Substitutions in a minibinder against the ribonuclease P protein of Peptoniphilus

The surface that the binder covered on the Peptoniphilus ribonuclease P protein component was made of several strands and the helices and loops beside them. It mixed aromatic and aliphatic side chains with serines, threonines and many lysines and arginines. All structures and binding outcomes described here were computed rather than measured.

The target sequence was: MDRDCFIRKNSEYQKVYKAKKISSCRYITLFTKKNNLNIARAGFTTTKKIGNACKRNFVRRRFKAIYRDLYPLIYKGYDYVFVAKKDAVDCDFKDLKKDFLNVLKRQRKVKN

The starting sequence of the 90-residue minibinder was: NNNEDDKEQEFTREEIDSLIMFADFFIEELEEEEEELSPEEKRLLRELKRLLRKLKRIKKRYIGDLVLNPSESRVVNRIFDIIAYFIEVQ

The predicted pose of the binder on its target:
């Protein structure tokens, strides 16, 4: 997966939040914003109160792995910001992946 | 140039429910650790709780999708701003 498929700057994250397109499940909240690109870009973050730095990095790495697995199914032309909630830290990987897919489905961002 | 505050904003009912769900979870997380919050964070938490009550009342006025007037839109916009403040900066 190309580095261009990831959002790295806080200012770009803020633009996605301010587009006000939101879906939420138990472990994950998803914000999206239409982009003018031919790719899907993703950012991965947490609420400030989720664990220590190691736990936050662990959750972000799991999100990134799930996103890579699902990328062929996800609509291009959008920026996606996935926010882990507190309970995501100790969540089973299978349940985390299910919620990841569910927040995408709620915004109709999964191909047939 | 800057007419966004004068425009009606449209939200699906599901989007508003998701915002309420996330805000409720967020409030619960902050209240569990309230003694560790800064004075500014405590002020923002109180404001978020007040705005969420307003949003729940706004939602009751609609059966389906929400076409918010400017006053209602400011409530939603401020909730998003507070939430973004508490998400970890990248």
């Amino acid at each position: 997966m190309d580095r261009d498929c990831f959002i790295r700057k806080n200012s770009e994250y803020q633009k996605v939040y301010k587009a006000k397109k939101i879906s939420s499940c138990r472990y994950i909240t998803l914000f999206t914003k239409k982009n003018n690109l031919n790719i899907a870009r993703a950012g991965f973050t947490t609420t400030k109160k989720i664990g220590n730095a190691c736990k936050r990095n662990f959750v972000r790495r799991r999100f990134k792995a799930i996103y890579r697995d699902l990328y062929p199914l996800i609509y291009k032309g959008y920026d996606y910001v996935f926010v882990a909630k507190k309970d995501a830290v100790d969540c089973d990987f299978k349940d985390l992946k299910k919620d990841f897919l569910n927040v995408l489905k709620r915004q109709r961002k999964v191909k047939n | 140039n800057n007419n966004e505050d004068d425009k009606e904003q449209e939200f699906t009912r599901e989007e508003i429910d998701s915002l309420i769900m996330f805000a409720d979870f967020f409030i619960e997380e902050l209240e569990e650790e309230e003694e560790e919050l800064s004075p500014e964070e405590k002020r923002l938490l109180r404001e978020l709780k007040r705005l969420l009550r307003k949003l729940k009342r706004i939602k009751k006025r609609y059966i389906g999708d929400l076409v918010l007037n400017p006053s209602e839109s400011r409530v939603v916009n401020r909730i998003f701003d507070i939430i973004a403040y508490f998400i970890e900066v990248q």

The binder met this surface with its first strand, its first and third helices, and a C-terminal loop. Each variant was compared with the parent sequence, meaning the best design at that point, and a substitution was carried forward only if it improved on that parent.

I87V, in the binder's terminal loop, seemed to diminish predicted affinity. Ile87 had rested against target Tyr17, Phe31, Thr45 and Val83, whereas valine, one carbon smaller, reached only Tyr17 and Val83. Neighbouring contacts also shifted, but poorer filling of this patch was a plausible cause.

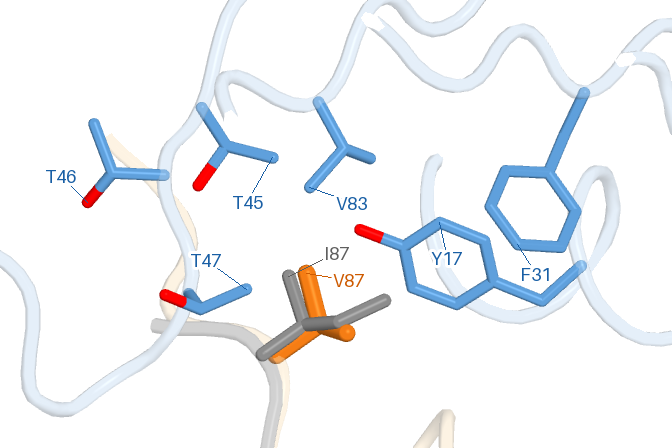
I87V is shown with target Tyr17, Phe31, Thr45 and Val83, with the old side chain gray, the new one orange and the target's residues blue. In every panel, a dashed line is a polar contact in that particular model; the text goes by what most predictions agree on, which may be fewer bonds.

According to the structural model, E15Y in the first helix greatly decreased binding. Binder Glu15 had formed a salt bridge with target Lys21, and with tyrosine the binder could not be placed reliably. Loss of the charge, addition of a bulky ring, or both may have been responsible.

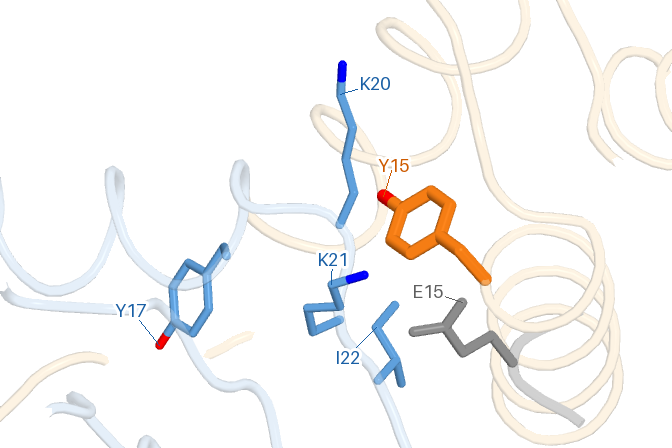
E15Y is shown with target Tyr17, Lys20, Lys21 and Ile22.

The E32W variant, altered farther along the same helix, was predicted to bind less tightly than the parent sequence. Binder Glu32 had paired with target Lys86, while tryptophan found no lasting contact. The large ring apparently offered nothing in exchange for the salt bridge.

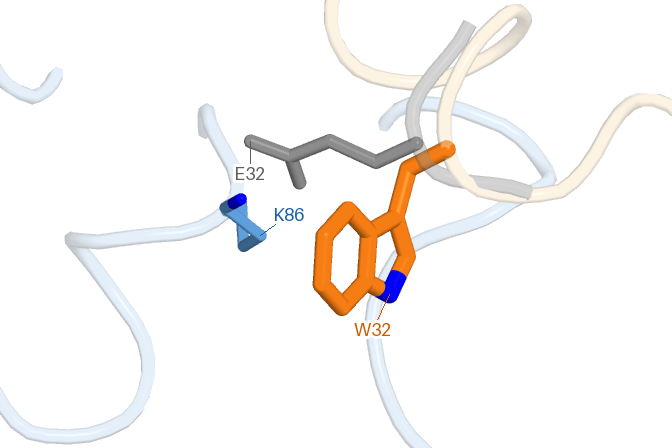
E32W is shown with target Lys86.

Computed affinity following E29N, also in the first helix, turned out lower. Binder Glu29 had lain against target Lys86, but asparagine only grazed that residue and Thr47. A shorter, neutral side chain was probably less able to reach and attract the lysine.

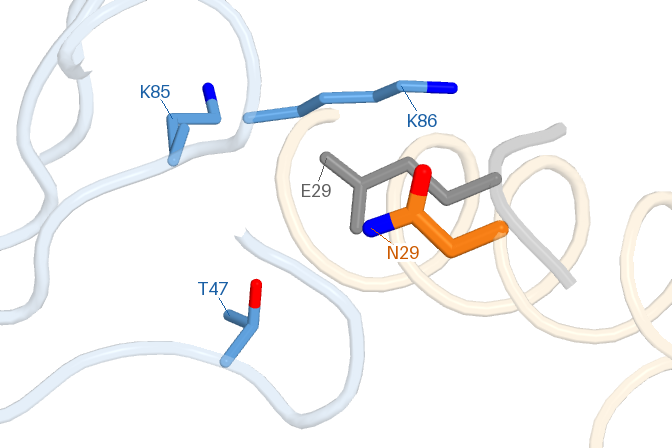
E29N is shown with target Thr47, Lys85 and Lys86.

For F80E, in the third helix, the prediction pointed to a large loss in affinity. Binder Phe80 had nestled against target Lys20, Ile22 and Phe31, and the variant gave no dependable bound arrangement. A carboxylate is costly to remove from water and presumably suited this largely nonpolar patch poorly.

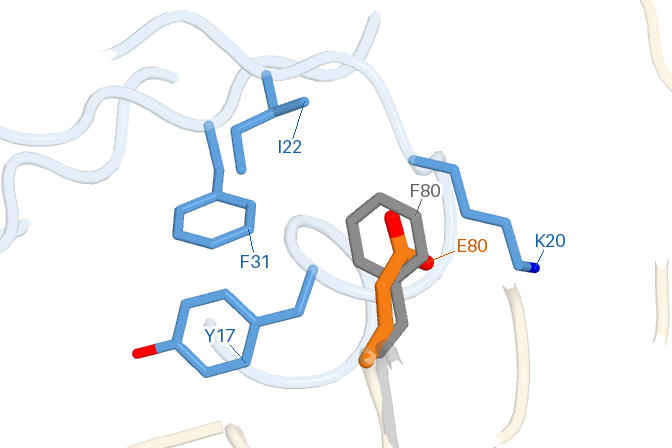
F80E, laid onto the parent's pose, is shown with target Tyr17, Lys20, Ile22 and Phe31.

E15F, in the first helix, was modelled as strongly affinity-reducing. Phenylalanine could not reproduce the salt bridge to target Lys21, and the binder's placement was again uncertain. Because rings with and without a hydroxyl fared alike, the hydroxyl of tyrosine was unlikely to have caused the earlier loss.

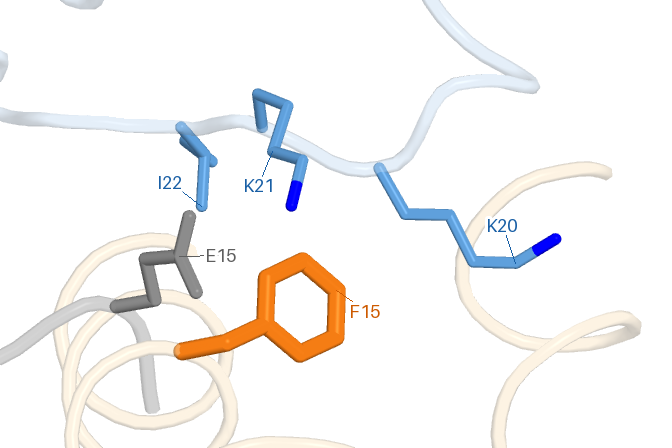
E15F is shown with target Lys20, Lys21 and Ile22.

N77E, in the third helix, appeared to weaken predicted binding. Binder Asn77 had both touched target Lys20 and hydrogen-bonded to it, while glutamate kept only the packing. An opposite charge near a lysine did not guarantee a salt bridge, perhaps because the longer side chain was poorly aligned.

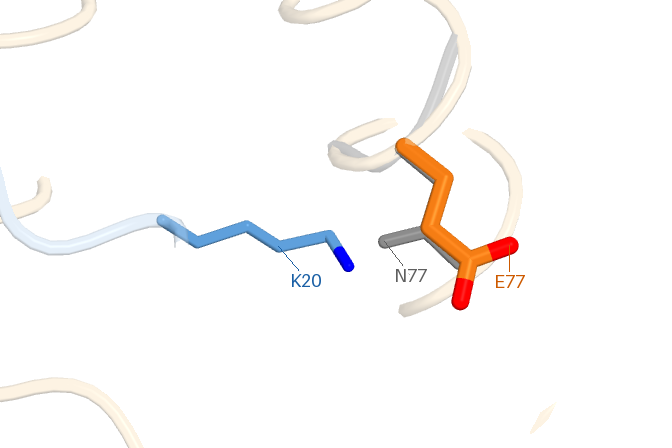
N77E is shown with target Lys20.

In the model, I87Q in the terminal loop left binding essentially unaffected. Glutamine stayed against target Tyr17, gave up Phe31, Thr45 and Val83, and hydrogen-bonded to the backbone of Thr46, while binder Glu88 lost its bonds to both threonines. The new bond, which a valine side chain could not make, may have offset these losses. Ile87 was retained.

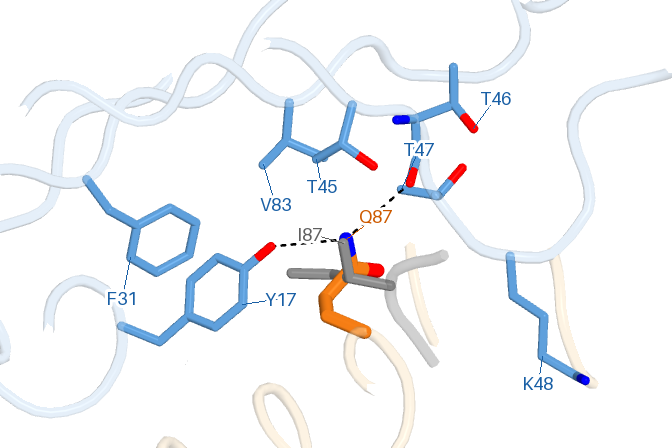
I87Q is shown with target Tyr17, Phe31, Thr45, Thr46 and Val83.

The E14Y variant was expected to bind about as tightly as the parent sequence. Glu14, in the binder's first helix, had only brushed target Arg106, and tyrosine made no persistent contact. In this parent there was apparently little to lose at the position.

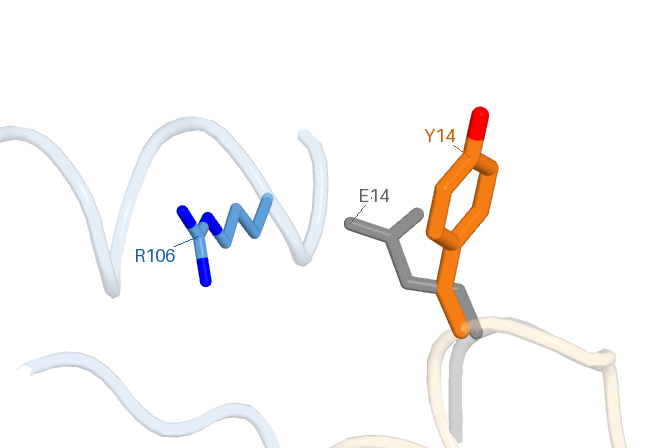
E14Y is shown with target Arg106.

Predicted affinity after F11D, in the first strand, came out much lower. Binder Phe11 had leaned on target Lys20, whereas aspartate held no stable contact, and binder Glu88 also lost bonds to target Thr46 and Arg56. Lysine has a hydrocarbon stem as well as a charged tip, and covering that stem may have mattered more here than matching the charge.

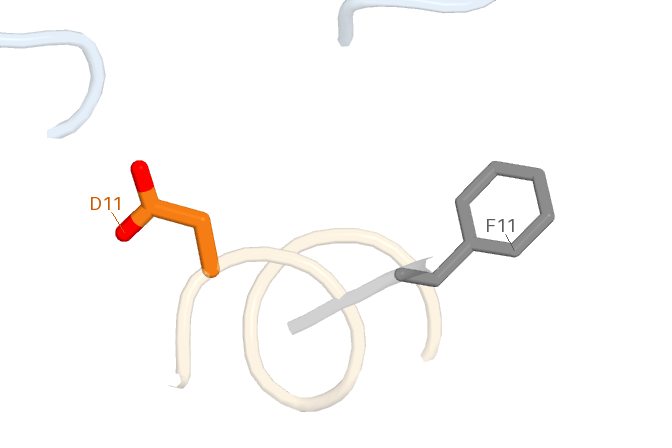
F11D is shown with the old binder laid onto the new pose and no target residue near enough to draw.

The model's reading of F25D, in the first helix, was a gain in affinity. Binder Phe25 had scarcely reached target Lys85, but aspartate formed a salt bridge with it. The gain probably came from replacing an underused ring with a well-placed charge, and F25D entered the parent sequence.

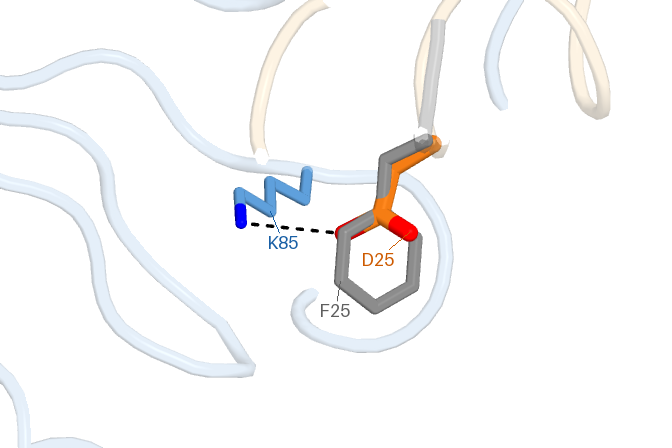
F25D is shown with target Lys85.

E33V, in the first helix, was computed to be affinity-enhancing. Binder Glu33 had paired with target Lys86 in the starting design, but in the current parent it merely skimmed Lys49. Valine settled against that lysine, plausibly along its stem, and binder Glu32 gained packing with target Lys86. Although binder Glu88 lost its salt bridge to target Arg56, E33V was carried forward with F25D.

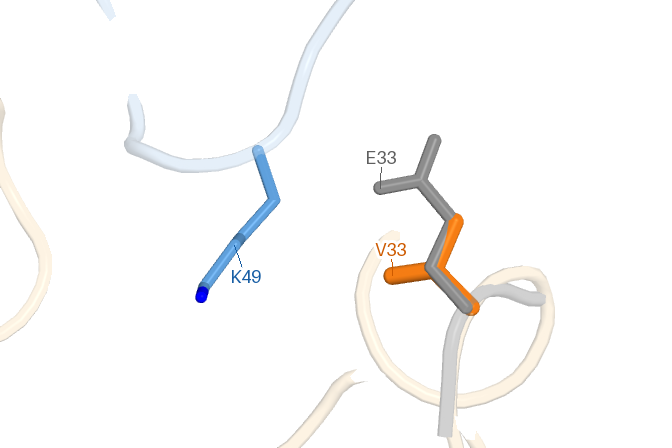
E33V is shown with target Lys49.

F26L, in the first helix, seemed to enhance modelled affinity. Both side chains lay against target Thr47, so that contact did not explain the gain. Elsewhere, binder Leu30 met target Lys49, binder Ile83 met target Phe31, and binder Gln90 hydrogen-bonded to target Arg60, while binder Asp81 lost a salt bridge to target Lys18. The smaller leucine may have let the binder seat differently, and it joined the parent sequence.

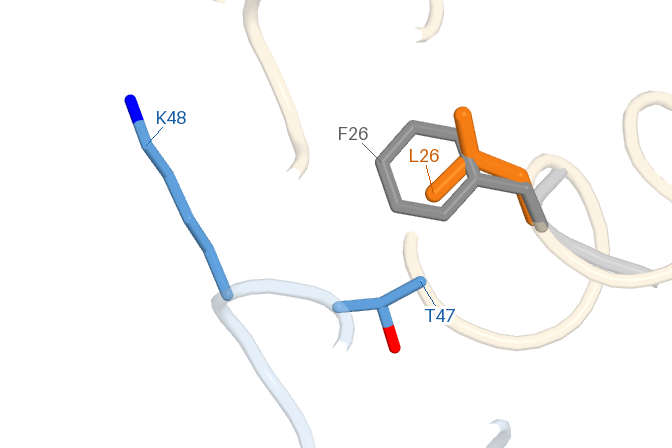
F26L is shown with target Thr47 and Lys48.

According to the prediction, F80Y in the third helix left binding about the same. Tyrosine kept contact with target Lys20 and Phe31 but not Ile22, which binder Glu15 now touched. Set beside F80E, this suggested that the aromatic ring mattered and a hydroxyl was tolerated. The parent kept Phe80.

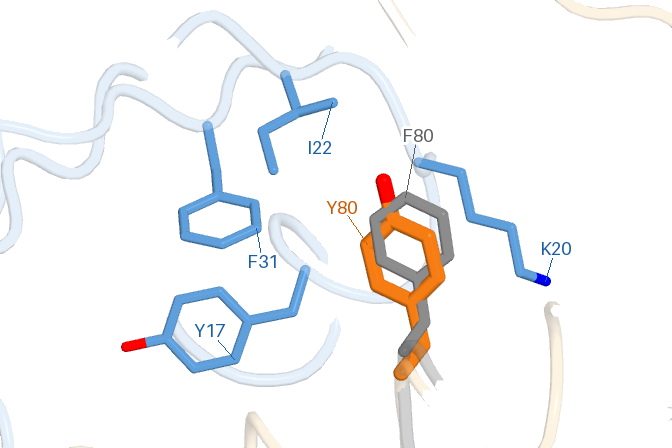
F80Y is shown with target Tyr17, Lys20, Ile22 and Phe31.

The L26Y variant was predicted to bind less tightly than the parent sequence. Tyrosine, like leucine, reached from the first helix to target Thr47, so the contacts gave no explanation. Since leucine outranked both aromatic residues tried here, a smaller side chain probably fitted better, and it stayed.

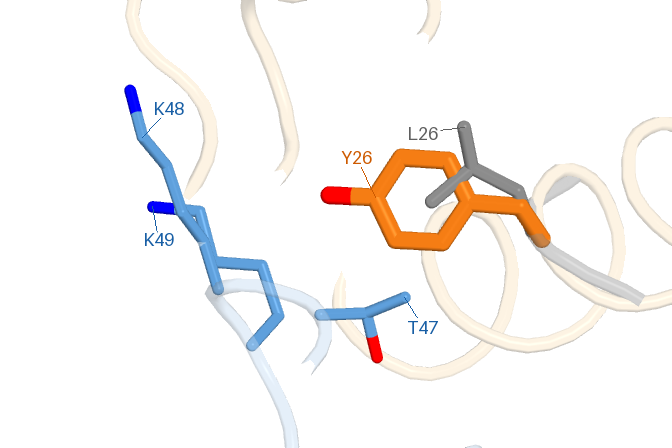
L26Y is shown with target Thr47, Lys48 and Lys49.

Modelled affinity following V89S, in the terminal loop, was about unchanged. Binder Val89 had rested on target Asn10, which serine hardly touched, and binder Gln90 left target Thr45 and Arg60 while gaining contact with Asn10. The end of the chain apparently could rearrange at little cost.

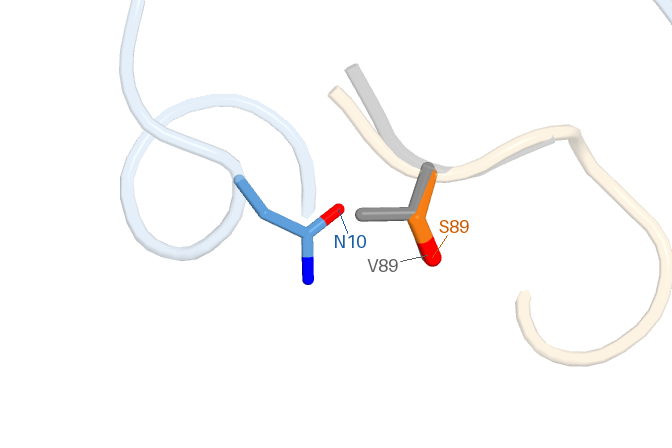
V89S is shown with target Asn10.

For V89T, the computation indicated no real difference in affinity. Threonine, branched like valine, preserved the loop's contact with target Asn10, although binder Gln90 again lost target Thr45 and Arg60. The position seemed to accept small polar side chains without benefiting from them, and valine remained.

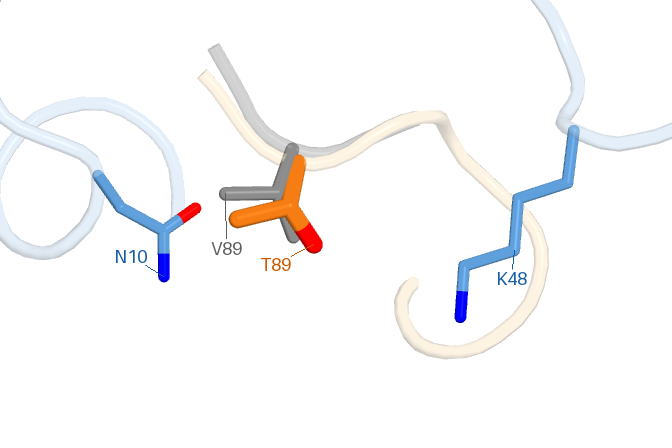
V89T is shown with target Asn10 and Lys48.

E29W, in the first helix, was predicted to be affinity-neutral. In this parent, binder Glu29 touched target Thr47, Ile50 and Lys86 and hydrogen-bonded to Thr47 and the Lys86 backbone. Tryptophan instead bonded to the backbone of target Lys48 and covered Lys49, Ile50 and Lys86, while binder Phe22, Leu26 and Leu30 lost some packing. Gains and losses seemingly balanced, and the substitution was not kept.

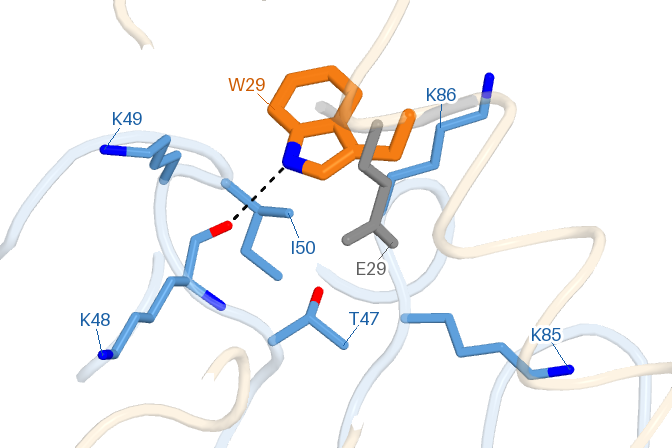
E29W is shown with target Thr47, Lys48, Lys49, Ile50 and Lys86.

The best design overall was F25D+F26L+E33V. It was predicted to bind far better than the starting design, and its interface was modelled with confidence.

Its sequence was: NNNEDDKEQEFTREEIDSLIMFADDLIEELEEVEEELSPEEKRLLRELKRLLRKLKRIKKRYIGDLVLNPSESRVVNRIFDIIAYFIEVQ

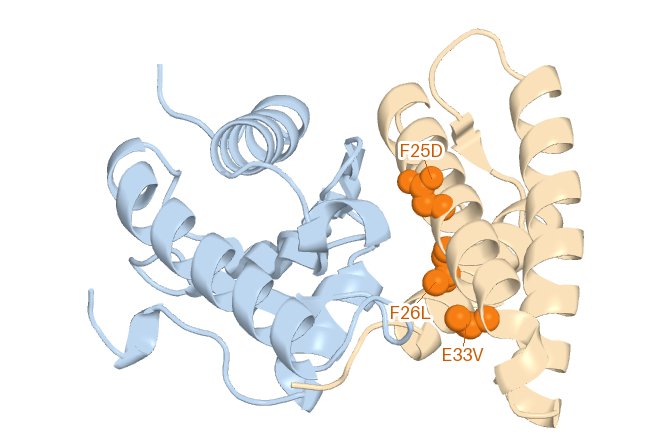
The final complex is shown with the target pale blue, the binder pale orange and the side chains of F25D+F26L+E33V as orange spheres.

Taken together, the predictions favored acidic side chains where they could form salt bridges with the target's lysines: binder Glu15 with Lys21, Asp25 with Lys85, and Glu32 with Lys86. Other lysines were better served by uncharged partners, namely binder Phe11 and the hydrogen-bonding Asn77 at target Lys20, and binder Val33 at target Lys49.

For packing, they favored an aromatic ring at binder position 80 against target Phe31, and leucine at position 26 against target Thr47. Binder positions 29 and 87 appeared to need reach, with glutamate or tryptophan serving at the first and isoleucine or glutamine at the second. Positions 14 and 89 tolerated the substitutions tried. Binder Ser18, Phe22, Phe86 and Glu88 also engaged the target in the final model, but were never varied.

The predictions argued against aromatic residues at binder positions 15, 25, 26 and 32, against the shorter asparagine at 29 and valine at 87, and against acids at 11, 77 and 80, even though all three faced a target lysine.